The binder covers a patch of a nuclear transport factor 2 family protein from Actinomycetes where a helix lies beside an exposed strand edge. The helix offers a mix of hydrophobic and charged side chains, and the strand offers backbone groups for hydrogen bonding. The binder is a 64-residue miniprotein with two strands between two helices. Structures and outcomes alike come from comparing computed models, and nothing here is measured.

Target sequence: MALPLLTGAGADRPVGPLDVDGRPDRTAAGRLERVTRTHRELFERYVHAGAISRDPEAIAALFTDDGEYEAPLVPEGHPLPRRLVGREAIRSGIGAYHREPAYQGTVDAAASGYVLHETADPDVFLVEIDTVLVAPTGQRTTVSLVQVFRVRAGRIAKLRDYFAPPPEVPSPPQPARGA

Starting binder: MRRTRAERREMYRAQLAGLARSRREGRGSFVLDLEADRLTLVPPDEARAYEAAKRRLVELRDRA

Predicted structure:
């Protein structure tokens, strides 16, 4: 069951750095702080939509109309999509992955962590992520990955999602459930 | 997916412990606020963000 997304109505939130008069700090440091806060907030929404609410429409809405999702470490021929172009393809492809996940379990936010890196290009940031998943059996798995975001107009124009696919488990044999 | 009261309290307690650990280790934390339906990043080097997250998590734990 997906949780509803925040609309912003209940999220009166920190603005970027301010000068002594409460206006945006226009120095180079203040501009960098506002860029970093914008990137942080976009990533917050992406993780919430993808890992918490698991809402394909919320995920797709974070992209531009022509947005691109790529998974470069997924081998060719693998059932997970390597490339999705456009909001509809993203909704369908990522949503299907979330509904039929390769990884079992739920996110343990307390055990998970990140490091966000800004780049010299203010439209590009990347995040190192250690996501801890707890399976229904209690087994814990850490999925470590890197995501590289290109931003346009406050939305994701391109995401390169550098995760390794899970090891092949003996899948249900064809034709019904497996061998 | 619905958590019991005890599960919510434990989740927030675990997040408080994780927040302190992440600050010591120089890594950012995820804070999940079920009342606001919001996930927040807490950078390890921003004292205001850390203290705000800590206050919020204590409040959520005690209300759970």
């Amino acid at each position: 069951m997906a949780l509803p997304l925040l609309t912003g109505a209940g999220a009166d939130r920190p603005v970027g750095p301010l000068d002594v008069d409460g206006r945006p700090d226009r120095t180079a440091a203040g501009r960098l702080e506002r860029v970093t806060r914008t990137h942080r907030e976009l990533f917050e929404r992406y993780v919430h939509a993808g890992a918490i609410s698991r809402d394909p429409e919320a995920i797709a809405a974070l992209f531009t109309d022509d947005g691109e999702y790529e998974a470069p470490l997924v081998p060719e021929g693998h059932p997970l999509p390597r490339r999705l172009v456009g909001r509809e393809a993203i909704r369908s492809g990522i949503g299907a992955y979330h509904r039929e996940p390769a990884y079992q379990g739920t996110v343990d936010a307390a055990a998970s962590g990140y490091v966000l890196h800004e780049t010299a290009d203010p439209d590009v940031f990347l995040v190192e992520i250690d996501t801890v998943l707890v399976a229904p059996t209690g087994q814990r798995t850490t999925v470590s990955l890197v995501q590289v975001f290109r931003v346009r107009a406050g939305r994701i124009a391109k995401l390169r999602d550098y995760f390794a696919p899970p090891p092949e488990v003996p899948s249900p044999p064809q034709p019904a459930r497996g061998a | 997916m619905r958590r019991t009261r005890a599960e919510r309290r434990e989740m927030y307690r675990a997040q408080l412990a994780g927040l302190a650990r992440s600050r010591r280790e120089g890594r950012g934390s995820f804070v999940l606020d079920l009342e606001a339906d919001r996930l927040t990043l807490v950078p390890p080097d921003e004292a205001r963000a850390y203290e705000a997250a800590k206050r919020r998590l204590v409040e959520l734990r005690d209300r759970a």

Each mutant is built on the reference, meaning the best design so far, and compared with it. All mutations are in the binder.

The first mutant changes phenylalanine 30 to leucine, leucine 32 to tyrosine, leucine 39 to phenylalanine and threonine 40 to isoleucine. On the strands, Phe30 packs against target Phe43, Val47 and Ser112 through Tyr114, Leu32 against target Ile52, and Leu39 against target Glu44, Val47, His48 and Ile52. Thr40 grazes target Glu44. According to the prediction, this mutant binds far worse than the reference. It has no reliable pose, perhaps because so much hydrophobic surface is reshaped at once.

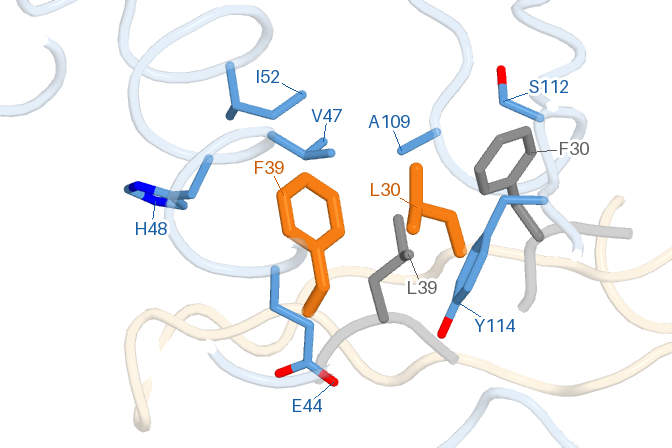
Phenylalanine 30 to leucine and leucine 39 to phenylalanine near target Val47, Ile52 and Tyr114, with old side chains gray, new ones orange and target residues blue. Only one of the repeated predictions is pictured each time, with dashes for its possible hydrogen bonds; the text follows the consensus of the predictions, so the two can differ.

The next changes serine 29 to asparagine, phenylalanine 30 to tyrosine, alanine 36 to arginine and leucine 39 to aspartate. Ser29 brushes target Tyr114, loop residue Ala36 has no steady contact, and the other two cover the hydrophobic patch. Against the reference, the mutant loses heavily on predicted affinity. Its placement is uncertain, and burying a hydroxyl and a carboxylate is a plausible cost.

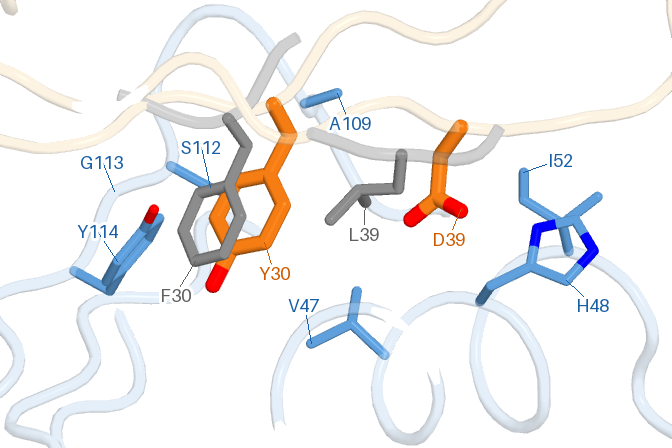
Phenylalanine 30 to tyrosine and leucine 39 to aspartate near target Val47, His48 and Tyr114.

Arginine 27 to methionine comes with alanine 47 to aspartate. Arg27, in a loop, forms a salt bridge with target Asp130, while Ala47 in the second helix has no steady contact. The pair helps predicted binding, and both are carried forward. Met27 lies along target Gly113, Tyr114 and Val115, and Asp47 stays clear. The new packing may outweigh the lost bridge, though neither mutation is tested alone here.

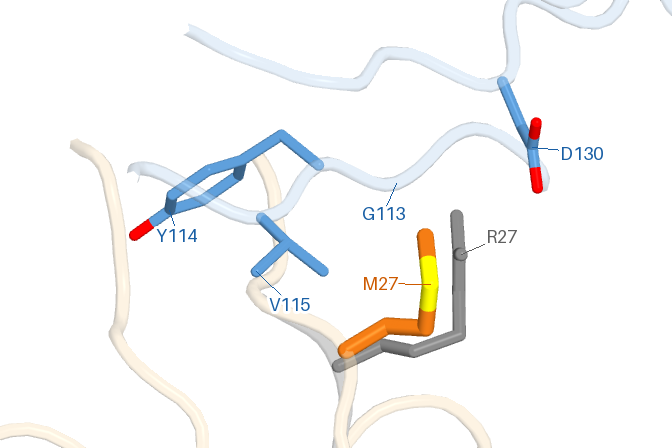
Arginine 27 to methionine beside target Tyr114, Val115 and Asp130.

Another mutant combines alanine 14 to phenylalanine, glutamine 15 to leucine, phenylalanine 30 to tryptophan and leucine 39 to arginine. In the first helix, Ala14 grazes target Ala110 and Gln15 packs against it, while Phe30 and Leu39 sit on the hydrophobic patch. Owing to these mutations, the modelled complex weakens greatly. No dependable pose emerges; tryptophan may be too large, and arginine brings charge to a nonpolar surface.

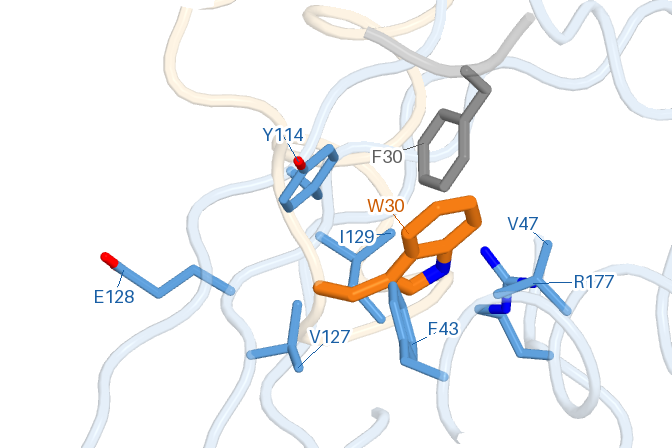
Phenylalanine 30 to tryptophan, laid onto the reference pose near target Phe43, Val47 and Ile129.

Serine 22 to asparagine alters a first-helix residue that only just reaches target Ser112. Incorporating it is predicted to boost affinity, and it joins the reference. Asn22 hydrogen-bonds to the backbone of target Ser112, probably because its amide spans a gap that serine cannot.

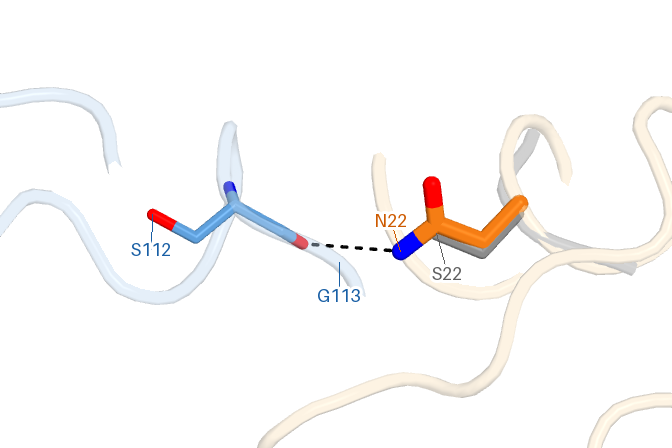
Serine 22 to asparagine beside target Ser112 and Gly113.

Leucine 41 to glycine removes a second-strand side chain that packs against target Arg40, Phe43, Glu44 and Tyr114, at a residue whose backbone bonds to target Glu44. Predicted affinity afterwards stands far below that of the reference. Gly41 hardly touches the target. Phe30 gains target Ala109 but loses Gly113, Met27 loses target Val115, and Leu39 loses target Ile52. The unfilled space seems to loosen the surrounding packing.

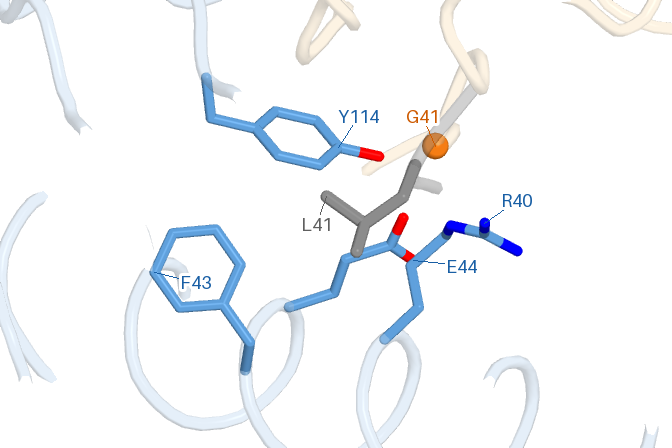
Leucine 41 to glycine among target Arg40, Phe43, Glu44 and Tyr114.

Leucine 41 to glycine is then paired with methionine 27 to arginine, replacing the residue that lies along target Gly113 through Val115. According to the prediction, this mutant binds worse than the reference. Arg27 packs on target Val115 and bridges to Asp130. Backbone hydrogen bonds run from Gly41, Asp37 and Val42 to target Glu44, His48 and Tyr114, respectively. The loss is milder than with glycine alone, suggesting that arginine steadies this arrangement.

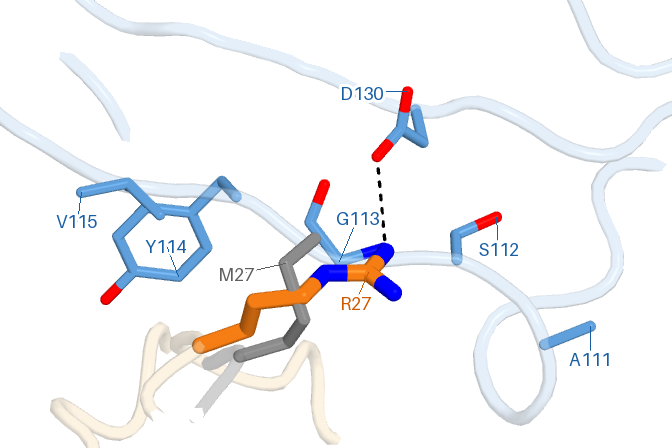
Methionine 27 to arginine near target Val115 and Asp130.

Glycine 26 to serine accompanies aspartate 37 to tyrosine. In this reference, loop residue Gly26 skims target Val115 and second-strand Asp37 skims target His48. Against the reference, the mutant loses badly on computed affinity. It cannot be placed with confidence, and such light contacts do not explain why.

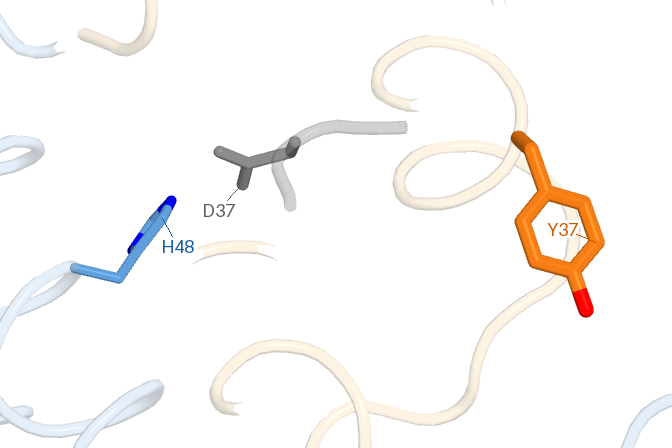
Aspartate 37 to tyrosine, laid onto the reference pose beside target His48.

The next mutant combines methionine 27 to arginine, serine 29 to alanine, leucine 41 to glycine and alanine 49 to arginine. Met27 and Leu41 pack as before, Ser29 brushes target Tyr114, and Ala49 in the second helix has no steady contact. The set helps predicted binding, and all four are carried forward. The Arg27 salt bridge and the backbone bonds of Asp37, Gly41 and Val42 reappear, while Pro43 leaves target Arg40. Arg49 packs against that arginine, despite their like charges, and bridges to target Glu44. It may take over surface vacated by leucine. Ala29 still only brushes target Tyr114, but it and Arg49 together distinguish this mutant from the earlier Arg27 and Gly41 pair, so their effects cannot be separated.

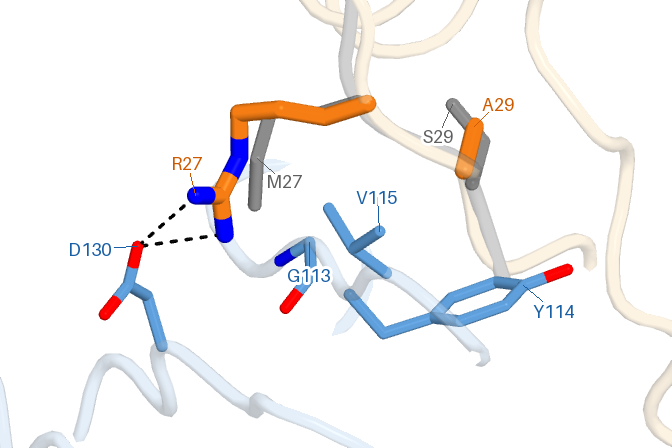
Methionine 27 to arginine and serine 29 to alanine near target Tyr114, Val115 and Asp130.

Leucine 39 to valine shortens the side chain resting on target Glu44, Val47, His48 and Ile52. With this mutation, the modelled complex stays about as strong as before, and the reference keeps leucine. Val39 packs only on target His48, so leucine's full reach appears dispensable.

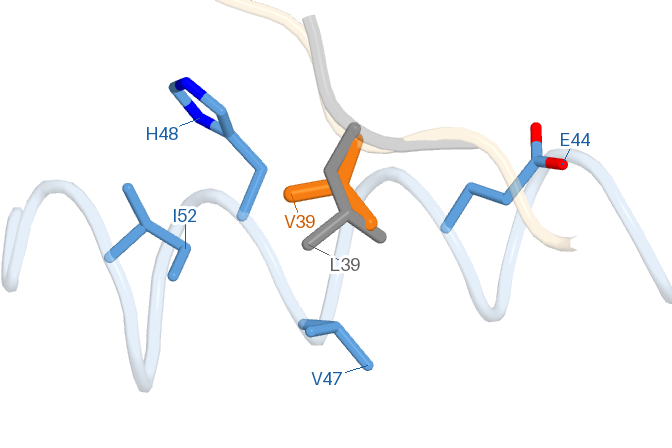
Leucine 39 to valine near target Glu44, Val47, His48 and Ile52.

Arginine 27 to methionine returns with proline 43 to alanine. Arg27 contacts target Val115 and Asp130, and loop residue Pro43 grazes target Tyr114. Incorporating both is expected to reduce affinity sharply. No trustworthy pose results. Methionine served earlier, so the cause may be its pairing with Gly41 or the loss of proline's rigidity.

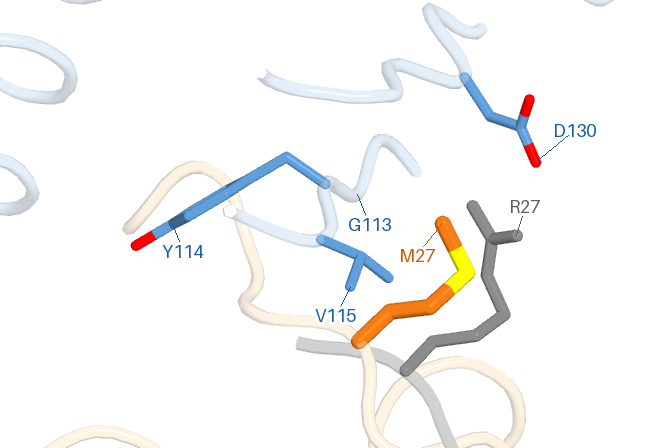
Arginine 27 to methionine near target Gly113, Val115 and Asp130.

Arginine 21 to lysine comes with arginine 27 to valine. Arg21 in the first helix hydrogen-bonds to the backbone of target Ala110, and Arg27 bridges to target Asp130. Computed affinity afterwards stands far below that of the reference. Lys21 has no steady contact, and Val27 keeps only the packing on target Val115. Val42 loses its bond to target Tyr114, although Pro43 regains target Arg40. Both arginines plausibly act as polar anchors.

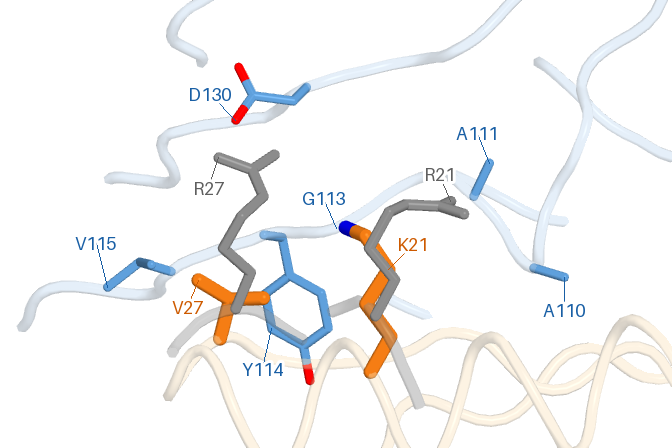
Arginine 27 to valine and arginine 21 to lysine near target Ala110, Val115 and Asp130.

Asparagine 22 to alanine is combined with leucine 39 to phenylalanine. Asn22 bonds to target Ser112, and Leu39 rests on the target helix. According to the prediction, this mutant binds worse than the reference. Ala22 loses contact, while Phe39 reaches target Val47, Ala51, Ile52, Val107 and Ala109. Phe30 gains target Ile129, and Pro43 and Asp45 engage target Arg40, but Asp37 and Gly41 lose their hydrogen bonds. The extra packing apparently fails to repay the lost bonds.

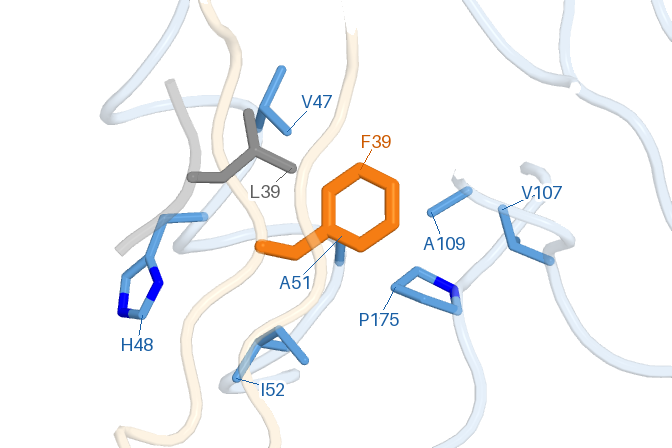
Leucine 39 to phenylalanine among target Val47, Ala51, Ile52, Val107 and Ala109.

Another mutant changes arginine 21 to methionine, asparagine 22 to glutamine, leucine 32 to phenylalanine and valine 42 to leucine. Arg21, Asn22 and Val42 hydrogen-bond to target Ala110, Ser112 and Tyr114, respectively, and Leu32 packs on target Ile52. Against the reference, it loses by a wide margin on predicted affinity. The pose is unresolved, possibly because several anchors are disturbed together.

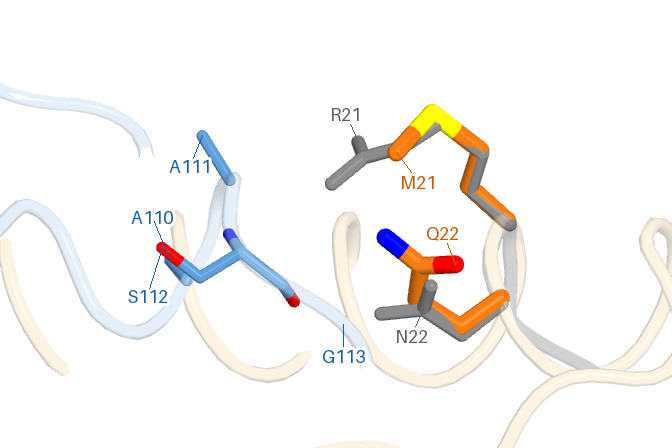
Asparagine 22 to glutamine and arginine 21 to methionine, laid onto the reference pose near target Ala110 and Ser112.

Leucine 32 to serine alters the first-strand residue covering target Ile52. It hurts predicted binding severely. Ser32 merely grazes target His48, and the binder shifts. Phe30 trades target Phe43 for Val107, Ala109 and Ile129, Gln15 leaves target Ala110, and Asp37 loses its backbone bond to target His48. Leucine's hydrophobic contact probably holds the strands in position.

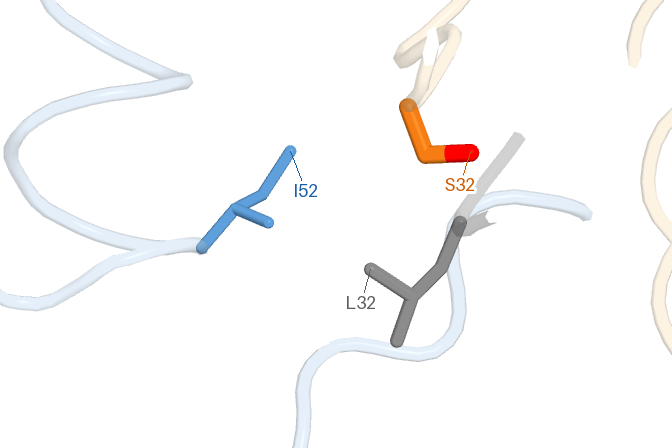
Leucine 32 to serine beside target Ile52.

The next changes arginine 21 to valine, glycine 28 to tyrosine, phenylalanine 30 to histidine and arginine 38 to tyrosine. Arg21 bonds to target Ala110, Gly28 pairs backbone to backbone with target Tyr114, Phe30 covers the hydrophobic patch, and Arg38 brushes target His48. Owing to these mutations, the computed complex weakens greatly. No convincing pose is found; a ring at position 28 may obstruct strand pairing, and histidine is more polar than phenylalanine.

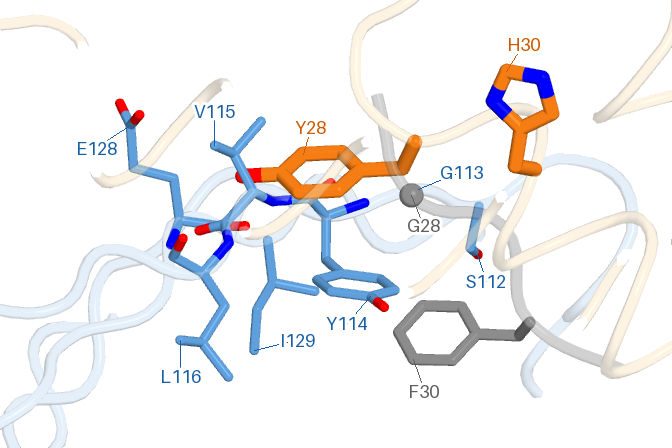
Glycine 28 to tyrosine and phenylalanine 30 to histidine, laid onto the reference pose near target Gly113, Tyr114 and Val115.

Asparagine 22 to serine accompanies aspartate 37 to methionine. Asn22 bonds to target Ser112, and Asp37 bonds to target His48 through both backbone and side chain. Incorporating the pair is predicted to reduce affinity steeply. Ser22 loses contact, and Met37 only skims target His48 and Ile52. The binder moves, gaining some packing through Phe30, Arg38 and Pro43, while Leu39 leaves target His48 and the backbone bonds of Gly41 and Val42 break. The original polar side chains likely help fix its position.

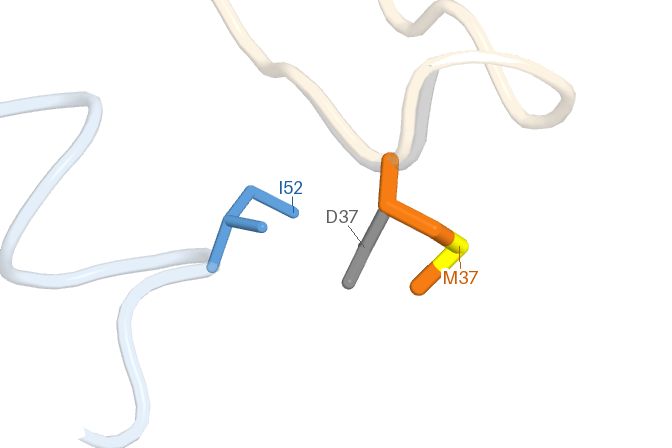
Aspartate 37 to methionine near target Ile52, with the reference binder laid onto the mutant's pose.

Asparagine 22 to alanine is also tried with alanine 29 to proline, leucine 39 to isoleucine and arginine 49 to alanine. Asn22 bonds to target Ser112, Ala29 brushes target Tyr114, Leu39 rests on the target helix, and Arg49 contacts target Arg40 and Glu44. Predicted affinity afterwards stands far below that of the reference. The model settles on no clear pose; polar anchors are removed, and proline may distort the first strand.

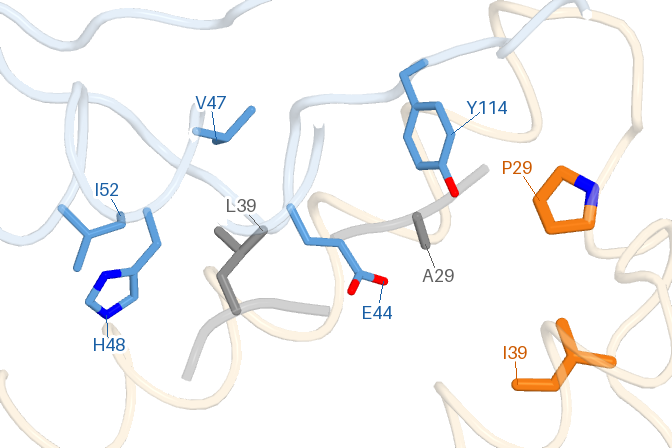
Leucine 39 to isoleucine and alanine 29 to proline, laid onto the reference pose near target Val47, His48 and Tyr114.

The best design overall is the standing reference, which differs from the start by Asn22, Ala29, Gly41, Asp47 and Arg49. It is predicted to bind far better than the start, with a confidently modelled interface.

Final binder: MRRTRAERREMYRAQLAGLARNRREGRGAFVLDLEADRLTGVPPDEDRRYEAAKRRLVELRDRA

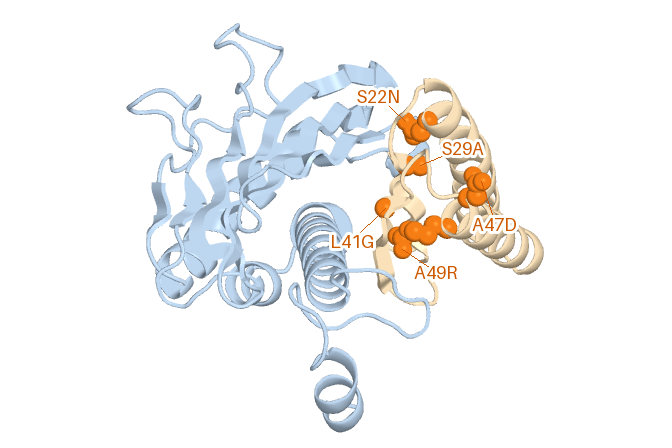
The whole final complex, with the target pale blue, the binder pale orange and side chains that differ from the start as orange spheres.

Against this target, the predictions favor a hydrophobic center ringed by polar anchors. Binder Phe30 covers target Phe43, Val47 and Tyr114, although its replacements are tested only alongside other mutations. Position 32 favors leucine against target Ile52, and position 39 accepts leucine or valine. Gly28 pairs with the target strand at Tyr114. Around these, the favored binder residues are Arg21 and Asn22 for the target backbone at Ala110 and Ser112, Asp37 for target His48, and Arg49 for target Glu44. Position 27 can use methionine while Leu41 is present, but with Gly41 it favors arginine bridging to target Asp130. Glycine at 41 is favored only in the company of Arg27, Ala29 and Arg49. The predictions argue against stripping that leucine on its own, placing polar residues on the hydrophobic patch, crowding the strand pairing, and giving up hydrogen bonds for extra packing.